# Reading a nanobody interface, mutation by mutation

The target is 3-oxoacyl-[acyl-carrier-protein] reductase from Maritalea myrionectae.

Target sequence: MTANKPAKGALVVGATGGMGQAIALALAERHYQLVLVGRDGKALADLADRCAAVGGTAFTAAIDISDTSSLPDKIEAEIAKLDQLELMVHCAGTYAGGTADEADLAAWDHALDTNFRAFVHISRTALPAINKSGHGAVICIGSLGYAGPAIQVASKQALAGYCERLFEDVREYGTKVCLIRPGFVNTKFVNSARLDRTKMVQPDDIARTMFYVLDMPQTSCPSEIKLRPQFTPYKKS

Starting nanobody, numbered sequentially rather than by an antibody scheme: QVQLQESGGGLVQPGGSLRLSCAASGSVSSIYAMGWYRQPPGKQREWVATILRGGDTRYADSVKGRFAISRDNAKNTVYLQMNDLKPEDTAVYYCNALRIYSSSWGQGTQVTVSS

Here is the predicted structure of the unmutated complex.
């Protein structure tokens, strides 16, 4: 004789990315019910199967988050599938190259929309449900560096500034907000020609950091965590 | 690359027991979890049991209390002890090594439960 208990619900944005897959599996291992958001429906389905194998359940949402015109409605429909929503993990991002004086503006608009504007729309949509739990969280994955194309750096800084103020807006509900800023992370998407993958931050280290934040008592919220490789991952020439 | 080799299948009468083994080799440090799936005749492959790298176990409802998954870390081998076998447990059993971005599969071993 067994009774079903309501599952803890989480929204994972950028789920098919390098860190997103590791985060989804770690949450599934703790029996989370998941909404997995990404663009690649086949990759989402494969991830959902792996989440099920380790004890979670997953709904997939093939959504282009750079198109914000209907993004709130799409997200609302997907989170409604969860018993309850208490966690949002945002690890979506894209790279757009070029210099400011020669940029492909469509690519740069897409990067800004993906890296920042999407987070604003998705979090606005999810927060009412997250806040109701009294112990919810928003985990945002950023980066350490200021190097790279102007739009890339600008969008990551915008995310950091937004998260700083976001905590003030939601802290009285008991909602944690944490920006995790990793250095090099060993994902299948990393160019390893100059880097020793065994010396990078590992995807599991990101998940452990997330749970450090989630498991913190309600008296404290780690609001920003830099996570760097312990030893330089650059190969000697 | 992770390579998997299953063994231990065979023919057994209802109520009997079998123990399956799956030895992993290659890039074994990348394994997040190991487990067993089965494909009954004419049906799709279905999940049976998983053991996580931390030792925690998960089971499909149809096998809970009858099957036990375990692991010998020194040998990189997982076992599936199958007790009180029923005709509906007849299937090809596949070992699976789950990594963050992919899975690796064994060739399968036949289990037949028949009187």
């Amino acid at each position: 004789m067994t009774a079903n208990k309501p599952a803890k619900g989480a929204l994972v944005v950028g789920a098919t990315g390098g860190m997103g897959q590791a985060i989804a599996l770690a949450l599934a291992e703790r029996h989370y019910q998941l909404v997995l958001v990404g663009r690649d429906g086949k990759a989402l389905a494969d991830l959902a199967d792996r989440c099920a194998a380790v004890g979670g359940t997953a709904f997939t949402a093939a959504i282009d988050i750079s198109d914000t015109s209907s993004l709130p409605d799409k997200i609302e429909a997907e989170i409604a599938k969860l018993d309850q929503l208490e966690l949002m993990v945002h690890c979506a991002g894209t790279y757009a190259g070029g210099t400011a004086d020669e940029a492909d503006l469509a690519a740069w608009d897409h990067a800004l929309d993906t890296n920042f504007r999407a987070f604003v729309h998705i979090s606005r949509t999810a927060l009412p449900a997250i806040n109701k739990s009294g112990h919810g969280a928003v985990i945002c994955i950023g980066s350490l560096g200021y190097a790279g194309p102007a739009i890339q750096v600008a969008s990551k800084q915008a995310l950091a500034g937004y998260c700083e103020r976001l905590f003030e807006d939601v802290r009285e509900y008991g909602t944690k907000v944490c920006l995790i800023r990793p250095g090099f992370v060993n994902t299948k998407f990393v160019n390893s020609a100059r880097l020793d993958r065994t010396k990078m931050v590992q995807p599991d280290d990101i998940a452990r950091t997330m749970f450090y934040v989630l498991d913190m008592p309600q008296t404290s919220c780690p609001s920003e965590i830099k996570l760097r490789p312990q030893f330089t991952p650059y190969k000697k020439s | 690359q992770v390579q998997l080799q299953e063994s231990g299948g065979g023919l057994v009468q209802p109520g009997g027991s079998l123990r399956l083994s799956c030895a992993a080799s290659g890039s074994v440090s990348s394994i997040y979890a190991m487990g067993w799936y089965r494909q009954p005749p004419g049906k799709q492959r279905e999940w049976v049991a998983t053991i996580l790298r931390g030792g925690d176990t998960r089971y499909a409802d149809s096998v809970k209390g009858r099957f036990a998954i375990s692991r010998d870390n020194a040998k990189n081998t997982v076992y599936l002890q199958m007790n009180d076998l029923k005709p509906e447990d007849t299937a090809v059993y596949y070992c699976n090594a789950l990594r963050i971005y992919s899975s690796s599969w064994g060739q399968g071993t036949q289990v037949t439960v028949s009187s």

All structures and binding changes described here are computed predictions, not laboratory measurements.

## Trial 1: Tyrosine 32 to leucine

The starting design is our first incumbent, the best design so far. We mutate its tyrosine 32 to leucine, in the binding loop CDR1. Tyr32 rests against the target's Leu25 and Val54 and hydrogen bonds to its Glu29.

The variant's predicted engagement with the target fades, and the incumbent stays. No reliable bound structure emerges. Leucine keeps the hydrophobic character but lacks tyrosine's ring, reach and hydroxyl, and we cannot tell which difference matters.

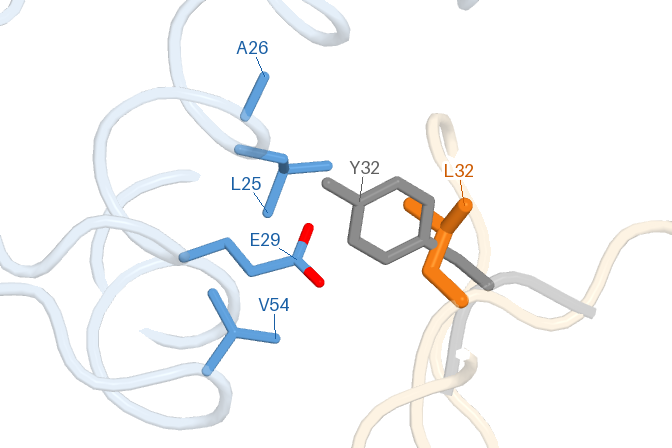
Tyrosine 32 to leucine near target Leu25, Glu29 and Val54, with the old side chain in gray, the new one in orange and target residues in blue. The close-ups each come from a single predicted structure, whose polar contacts are dashed; the text goes by what most predictions agree on, which may be fewer bonds.

## Trial 2: Isoleucine 100 to phenylalanine, tyrosine 101 to tryptophan

Two neighbors in the binder's CDR3 loop change together: isoleucine 100 to phenylalanine and tyrosine 101 to tryptophan. Ile100 contacts target Gln21, Ala22 and Leu25, and its backbone hydrogen bonds to target Arg50. Tyr101 lies against target Gly18, Gln21, Thr187 and Lys188, with a hydrogen bond to the Gly18 backbone.

When the pair enters the incumbent, predicted binding declines sharply, so neither is kept. The variant cannot be placed with confidence. Two enlarged side chains may crowd the target helix, although either alone could be responsible.

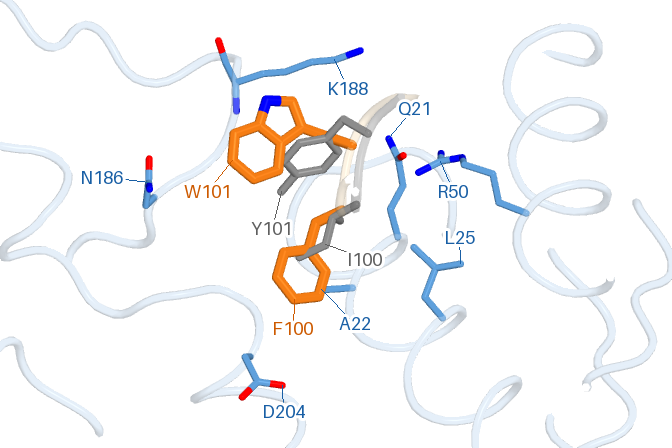
Isoleucine 100 to phenylalanine and tyrosine 101 to tryptophan, with target Gln21, Ala22, Leu25, Arg50 and Lys188.

## Trial 3: Arginine 53 to lysine, isoleucine 100 to glutamine

Here we change arginine 53 to lysine, in CDR2, and isoleucine 100 to glutamine. Arg53 forms a salt bridge with target Asp204, while Ile100 sits against target Gln21, Ala22 and Leu25.

This variant is one to drop, as it is predicted to bind far worse. Its position on the target is uncertain. Lysine preserves the positive charge, whereas glutamine brings a polar amide to a largely nonpolar patch. That makes position 100 the likelier cause, but the trial does not separate them.

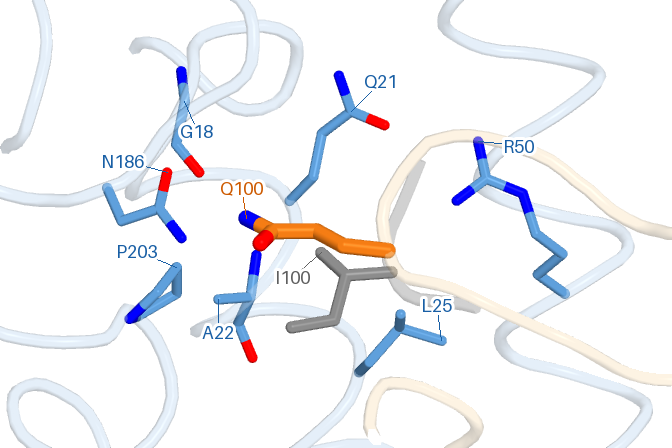
Isoleucine 100 to glutamine, with the variant overlaid on the earlier design's pose near target Gln21, Ala22, Leu25 and Arg50.

## Trial 4: Arginine 58 to serine

The mutation is arginine 58 to serine, in CDR2. Arg58 hydrogen bonds to the backbone of target Glu29 and Val54, and it both leans on and hydrogen bonds to target His31.

Against the target, the serine form is predicted to perform far worse than the incumbent, which stands. There is no dependable structure to inspect, but serine is probably too short to replace arginine, whose guanidinium group can donate hydrogen bonds to two separate stretches of backbone.

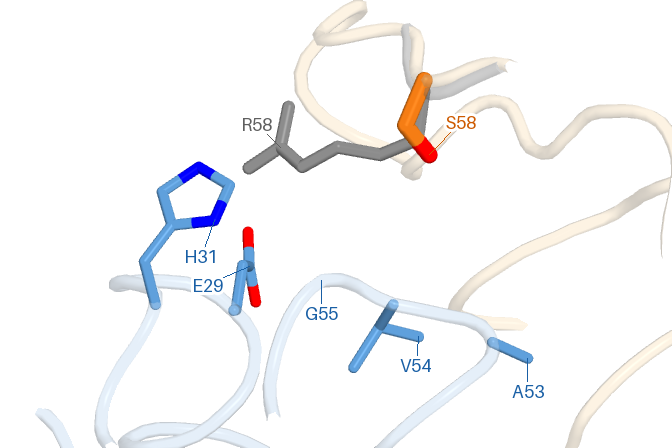
Arginine 58 to serine, with target Glu29, His31 and Val54.

## Trial 5: Tyrosine 32 to lysine, tyrosine 101 to threonine

We now change tyrosine 32 to lysine and tyrosine 101 to threonine. Tyr32 touches target Leu25, Glu29 and Val54, and Tyr101 touches target Gly18, Gln21, Thr187 and Lys188.

With these mutations, the design ranks above the incumbent in predicted binding, and both are carried forward. Lys32 lies against Leu25 and forms salt bridges with target Glu29 and Asp204, while Thr101 touches only Gln21. Elsewhere, binder Arg58 gains packing against target Val54, and Ile100 loses contact with Leu25.

Lysine seems a natural match, offering a hydrocarbon stem to the leucine and a positive tip to the carboxylates. However, the gain could equally come from the smaller residue at 101.

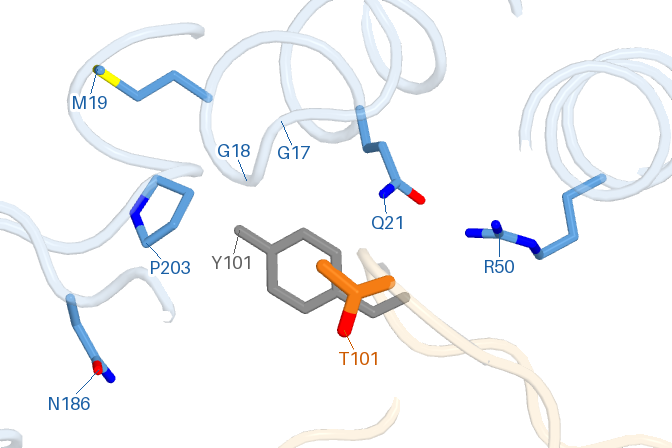
Tyrosine 101 to threonine, with target Gly18, Gln21 and Arg50.

## Trial 6: Serine 102 to arginine

Next comes serine 102 to arginine, in CDR3. Ser102 only grazes target Arg50.

The variant's predicted engagement fades markedly, so serine stays. Arg102 also makes only glancing contact with Arg50, so the contacts do not explain the loss. Repulsion between the two positive charges is one possibility.

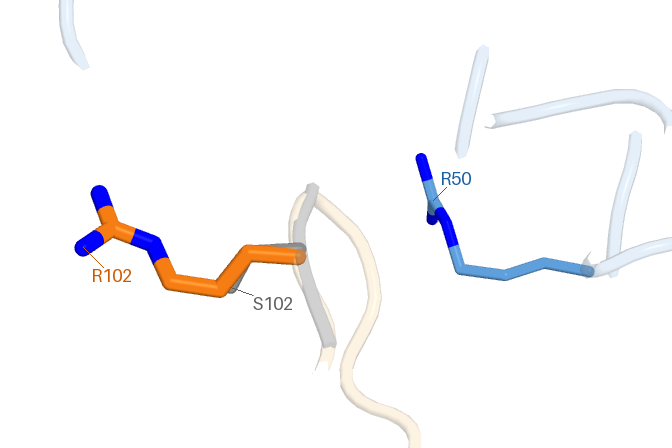
Serine 102 to arginine, beside target Arg50.

## Trial 7: Leucine 52 to isoleucine, arginine 58 to leucine

In CDR2, we change leucine 52 to isoleucine and arginine 58 to leucine. Leu52 rests on target Glu29 and Val54. Arg58 hydrogen bonds to the backbone of both and lies against target His31 and Val54.

When these mutations are introduced, modelled binding declines steeply, and the incumbent remains. No convincing complex is predicted. A leucine side chain cannot donate hydrogen bonds, so the result fits the loss seen with serine at 58, though the altered branching at 52 may contribute.

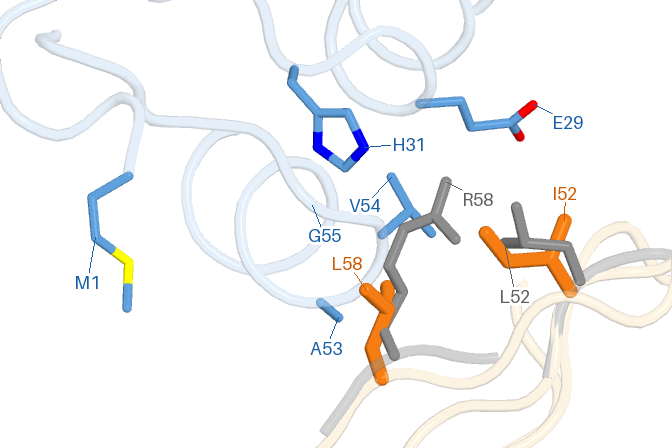
Leucine 52 to isoleucine and arginine 58 to leucine, with target Glu29, His31 and Val54.

## Trial 8: Arginine 99 to phenylalanine

We mutate arginine 99 to phenylalanine, in CDR3. Arg99 hydrogen bonds to target Arg50 through its own backbone.

The variant is a keeper: it is predicted to bind better and becomes the incumbent. Phe99 makes the same backbone bond, so no new contact accounts for the gain. Removing a positive charge near Arg50 may help, or an aromatic residue may support the loop's shape.

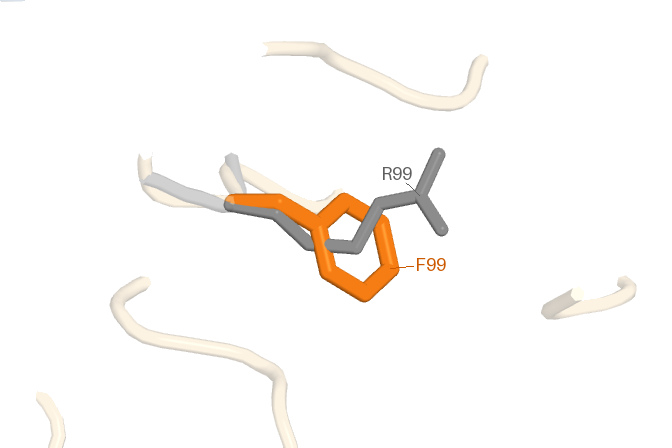
Arginine 99 to phenylalanine, with no target residue close enough to be drawn.

## Trial 9: Leucine 98 to methionine

One position earlier, we change leucine 98 to methionine. Leu98 contacts target Leu25 and Arg50.

The methionine form is predicted to perform better than the incumbent and replaces it. Met98 keeps the Arg50 contact and exchanges Leu25 for target Val54, while binder Ile100 now reaches target Pro203. A flexible, unbranched hydrophobic side chain plausibly settles more easily along the helix bearing Arg50 and Val54.

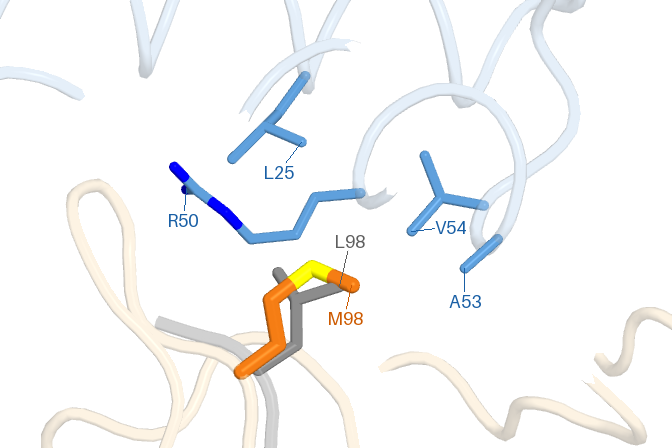
Leucine 98 to methionine, with target Leu25, Arg50, Ala53 and Val54.

## Trial 10: Isoleucine 100 to phenylalanine

Isoleucine 100 to phenylalanine now appears alone. Ile100 fits against target Gln21, Ala22 and Pro203, with its backbone bonded to target Arg50.

With phenylalanine, the design is computed to rank far below the incumbent as a binder and is set aside. Phe100 keeps the backbone bond and the Ala22 contact but trades Gln21 and Pro203 for target Asp204, which loses its salt bridge to binder Lys32. The ring is probably too bulky for this site, which may also help explain trial 2.

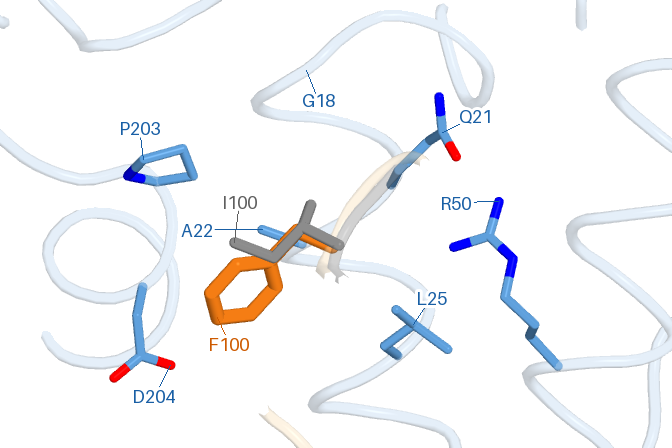
Isoleucine 100 to phenylalanine, with target Gln21, Ala22, Pro203 and Asp204.

## Trial 11: Methionine 98 to aspartate

We change methionine 98 to aspartate. Met98 lies along target Arg50 and Val54.

Predicted engagement fades severely, and methionine is retained. The variant has no trustworthy placement. Although aspartate could in principle pair with Arg50, burying a short, charged side chain beside Val54 probably costs more than any pairing returns.

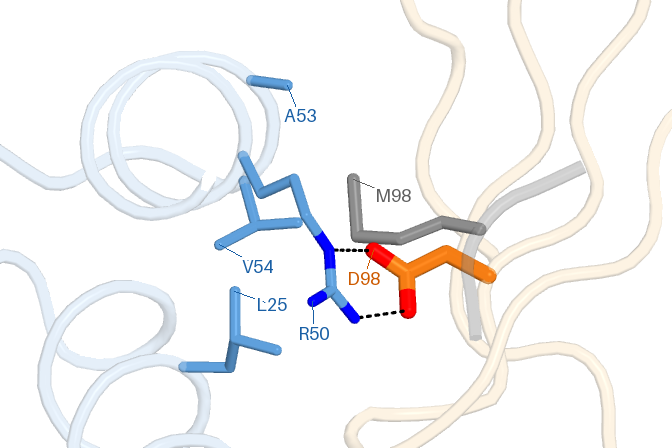
Methionine 98 to aspartate, with target Leu25, Arg50 and Val54.

## Trial 12: Phenylalanine 99 to tyrosine

Changing phenylalanine 99 to tyrosine adds a hydroxyl to the ring. Phe99 meets the target through its backbone hydrogen bond to Arg50.

When tyrosine is introduced, predicted binding holds about steady, and the incumbent keeps Phe99. Tyr99 merely brushes target Leu25 and Arg50, without the backbone bond, and binder Ile100 loses contact with target Pro203. Neither lost contact seems decisive, and either uncharged aromatic residue appears to serve.

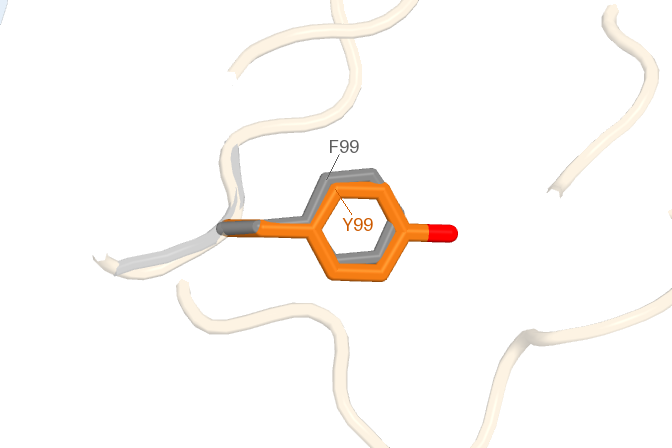
Phenylalanine 99 to tyrosine, with no target residue near enough to show.

## Trial 13: Arginine 58 to serine

Arginine 58 to serine returns, this time in the current incumbent. Arg58 still bonds to the backbone of target Glu29 and Val54 and rests against target His31 and Val54.

The variant is dropped, with far worse predicted binding and no reliable bound arrangement. The gains made elsewhere apparently cannot make up for arginine's reach and hydrogen bonds.

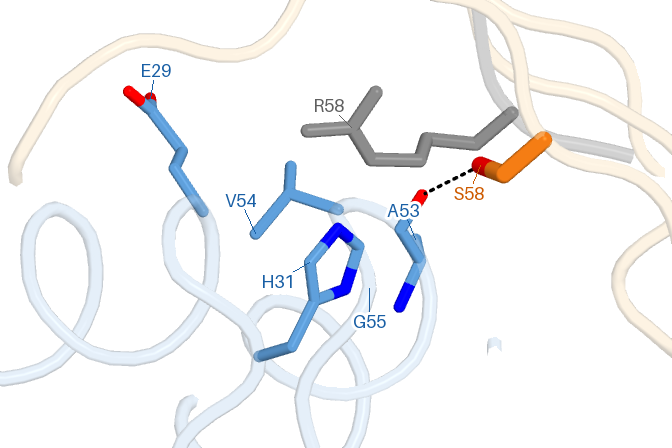
Arginine 58 to serine, with target Glu29, His31, Val54 and Gly55.

## Trial 14: Lysine 32 to isoleucine

We mutate lysine 32 to isoleucine. Lys32 touches target Leu25 and forms salt bridges with target Glu29 and Asp204.

The isoleucine form is predicted to perform on a par with the incumbent, so Lys32 stays. Ile32 only skims Leu25, both salt bridges disappear, and binder Ile100 loses its contact with target Pro203. The bridges therefore seem to add little, perhaps because charged groups must give up water to pair. The contacts do not explain why isoleucine is tolerated here while leucine fares worse in trial 1, but the two are compared with different incumbents.

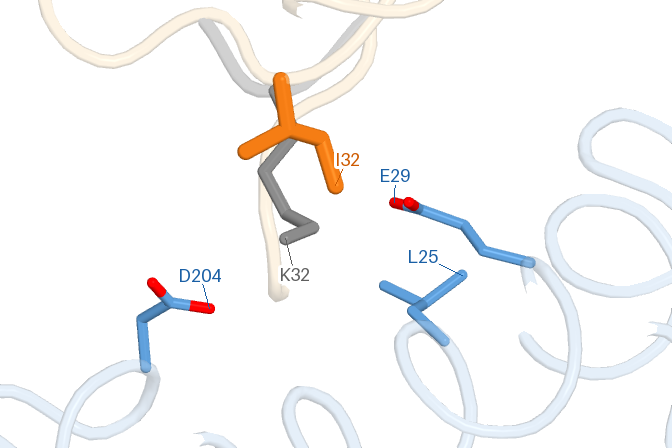
Lysine 32 to isoleucine, with target Leu25, Glu29 and Asp204.

## Trial 15: Serine 103 to tyrosine

In CDR3, we change serine 103 to tyrosine. Ser103 has only marginal contact with target Arg50.

With tyrosine, the design is expected to rank below the incumbent as a binder, and serine stays. Tyr103 presses against Arg50, which loses its hydrogen bond to the backbone of binder Phe99. That bond disappears without penalty in trial 12, so the ring may be disturbing the fit around Arg50 more broadly.

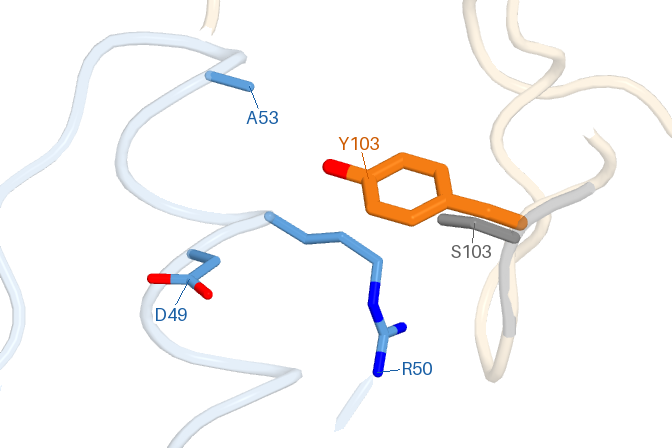
Serine 103 to tyrosine, with target Asp49, Arg50 and Ala53.

## What this target wants from a binder

The best design is the incumbent from trial 9, carrying Lys32, Met98, Phe99 and Thr101. It is predicted to bind far better than the start, and its interface is modelled with confidence.

Final sequence: QVQLQESGGGLVQPGGSLRLSCAASGSVSSIKAMGWYRQPPGKQREWVATILRGGDTRYADSVKGRFAISRDNAKNTVYLQMNDLKPEDTAVYYCNAMFITSSSWGQGTQVTVSS

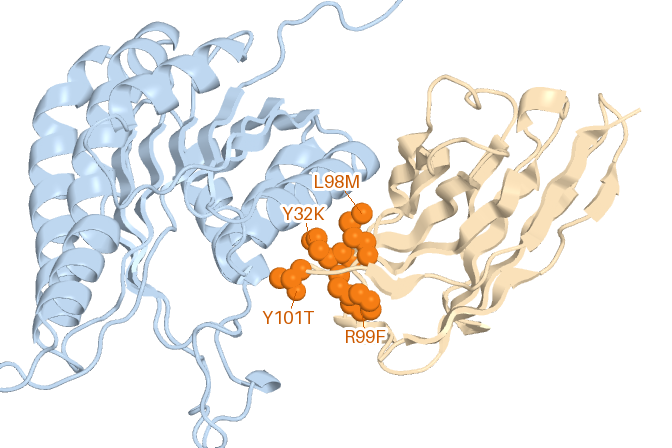
The final complex, with the target in pale blue, the binder in pale orange and side chains that differ from the start as orange spheres.

On this mostly helical surface, the predictions point most clearly to three binder positions. They favor arginine at 58, reaching the backbone of target Glu29 and Val54; a flexible hydrophobic residue at 98, with methionine ahead of leucine; and compact, nonpolar isoleucine at 100. Binder Trp47 and Thr50 also meet target Ala53, and Leu52 meets Glu29 and Val54, but their individual contributions are untested.

There is more freedom at 99, where phenylalanine improves on arginine and tyrosine does about as well, and at 32, where lysine and isoleucine are comparable. Threonine at 101 is supported only as part of a pair of mutations.

The predictions favor keeping small serines at 102 and 103, beside target Arg50. They argue against shortening Arg58, placing aspartate at 98, putting a bulky ring at 100 or 103, or having arginine at 99 or 102.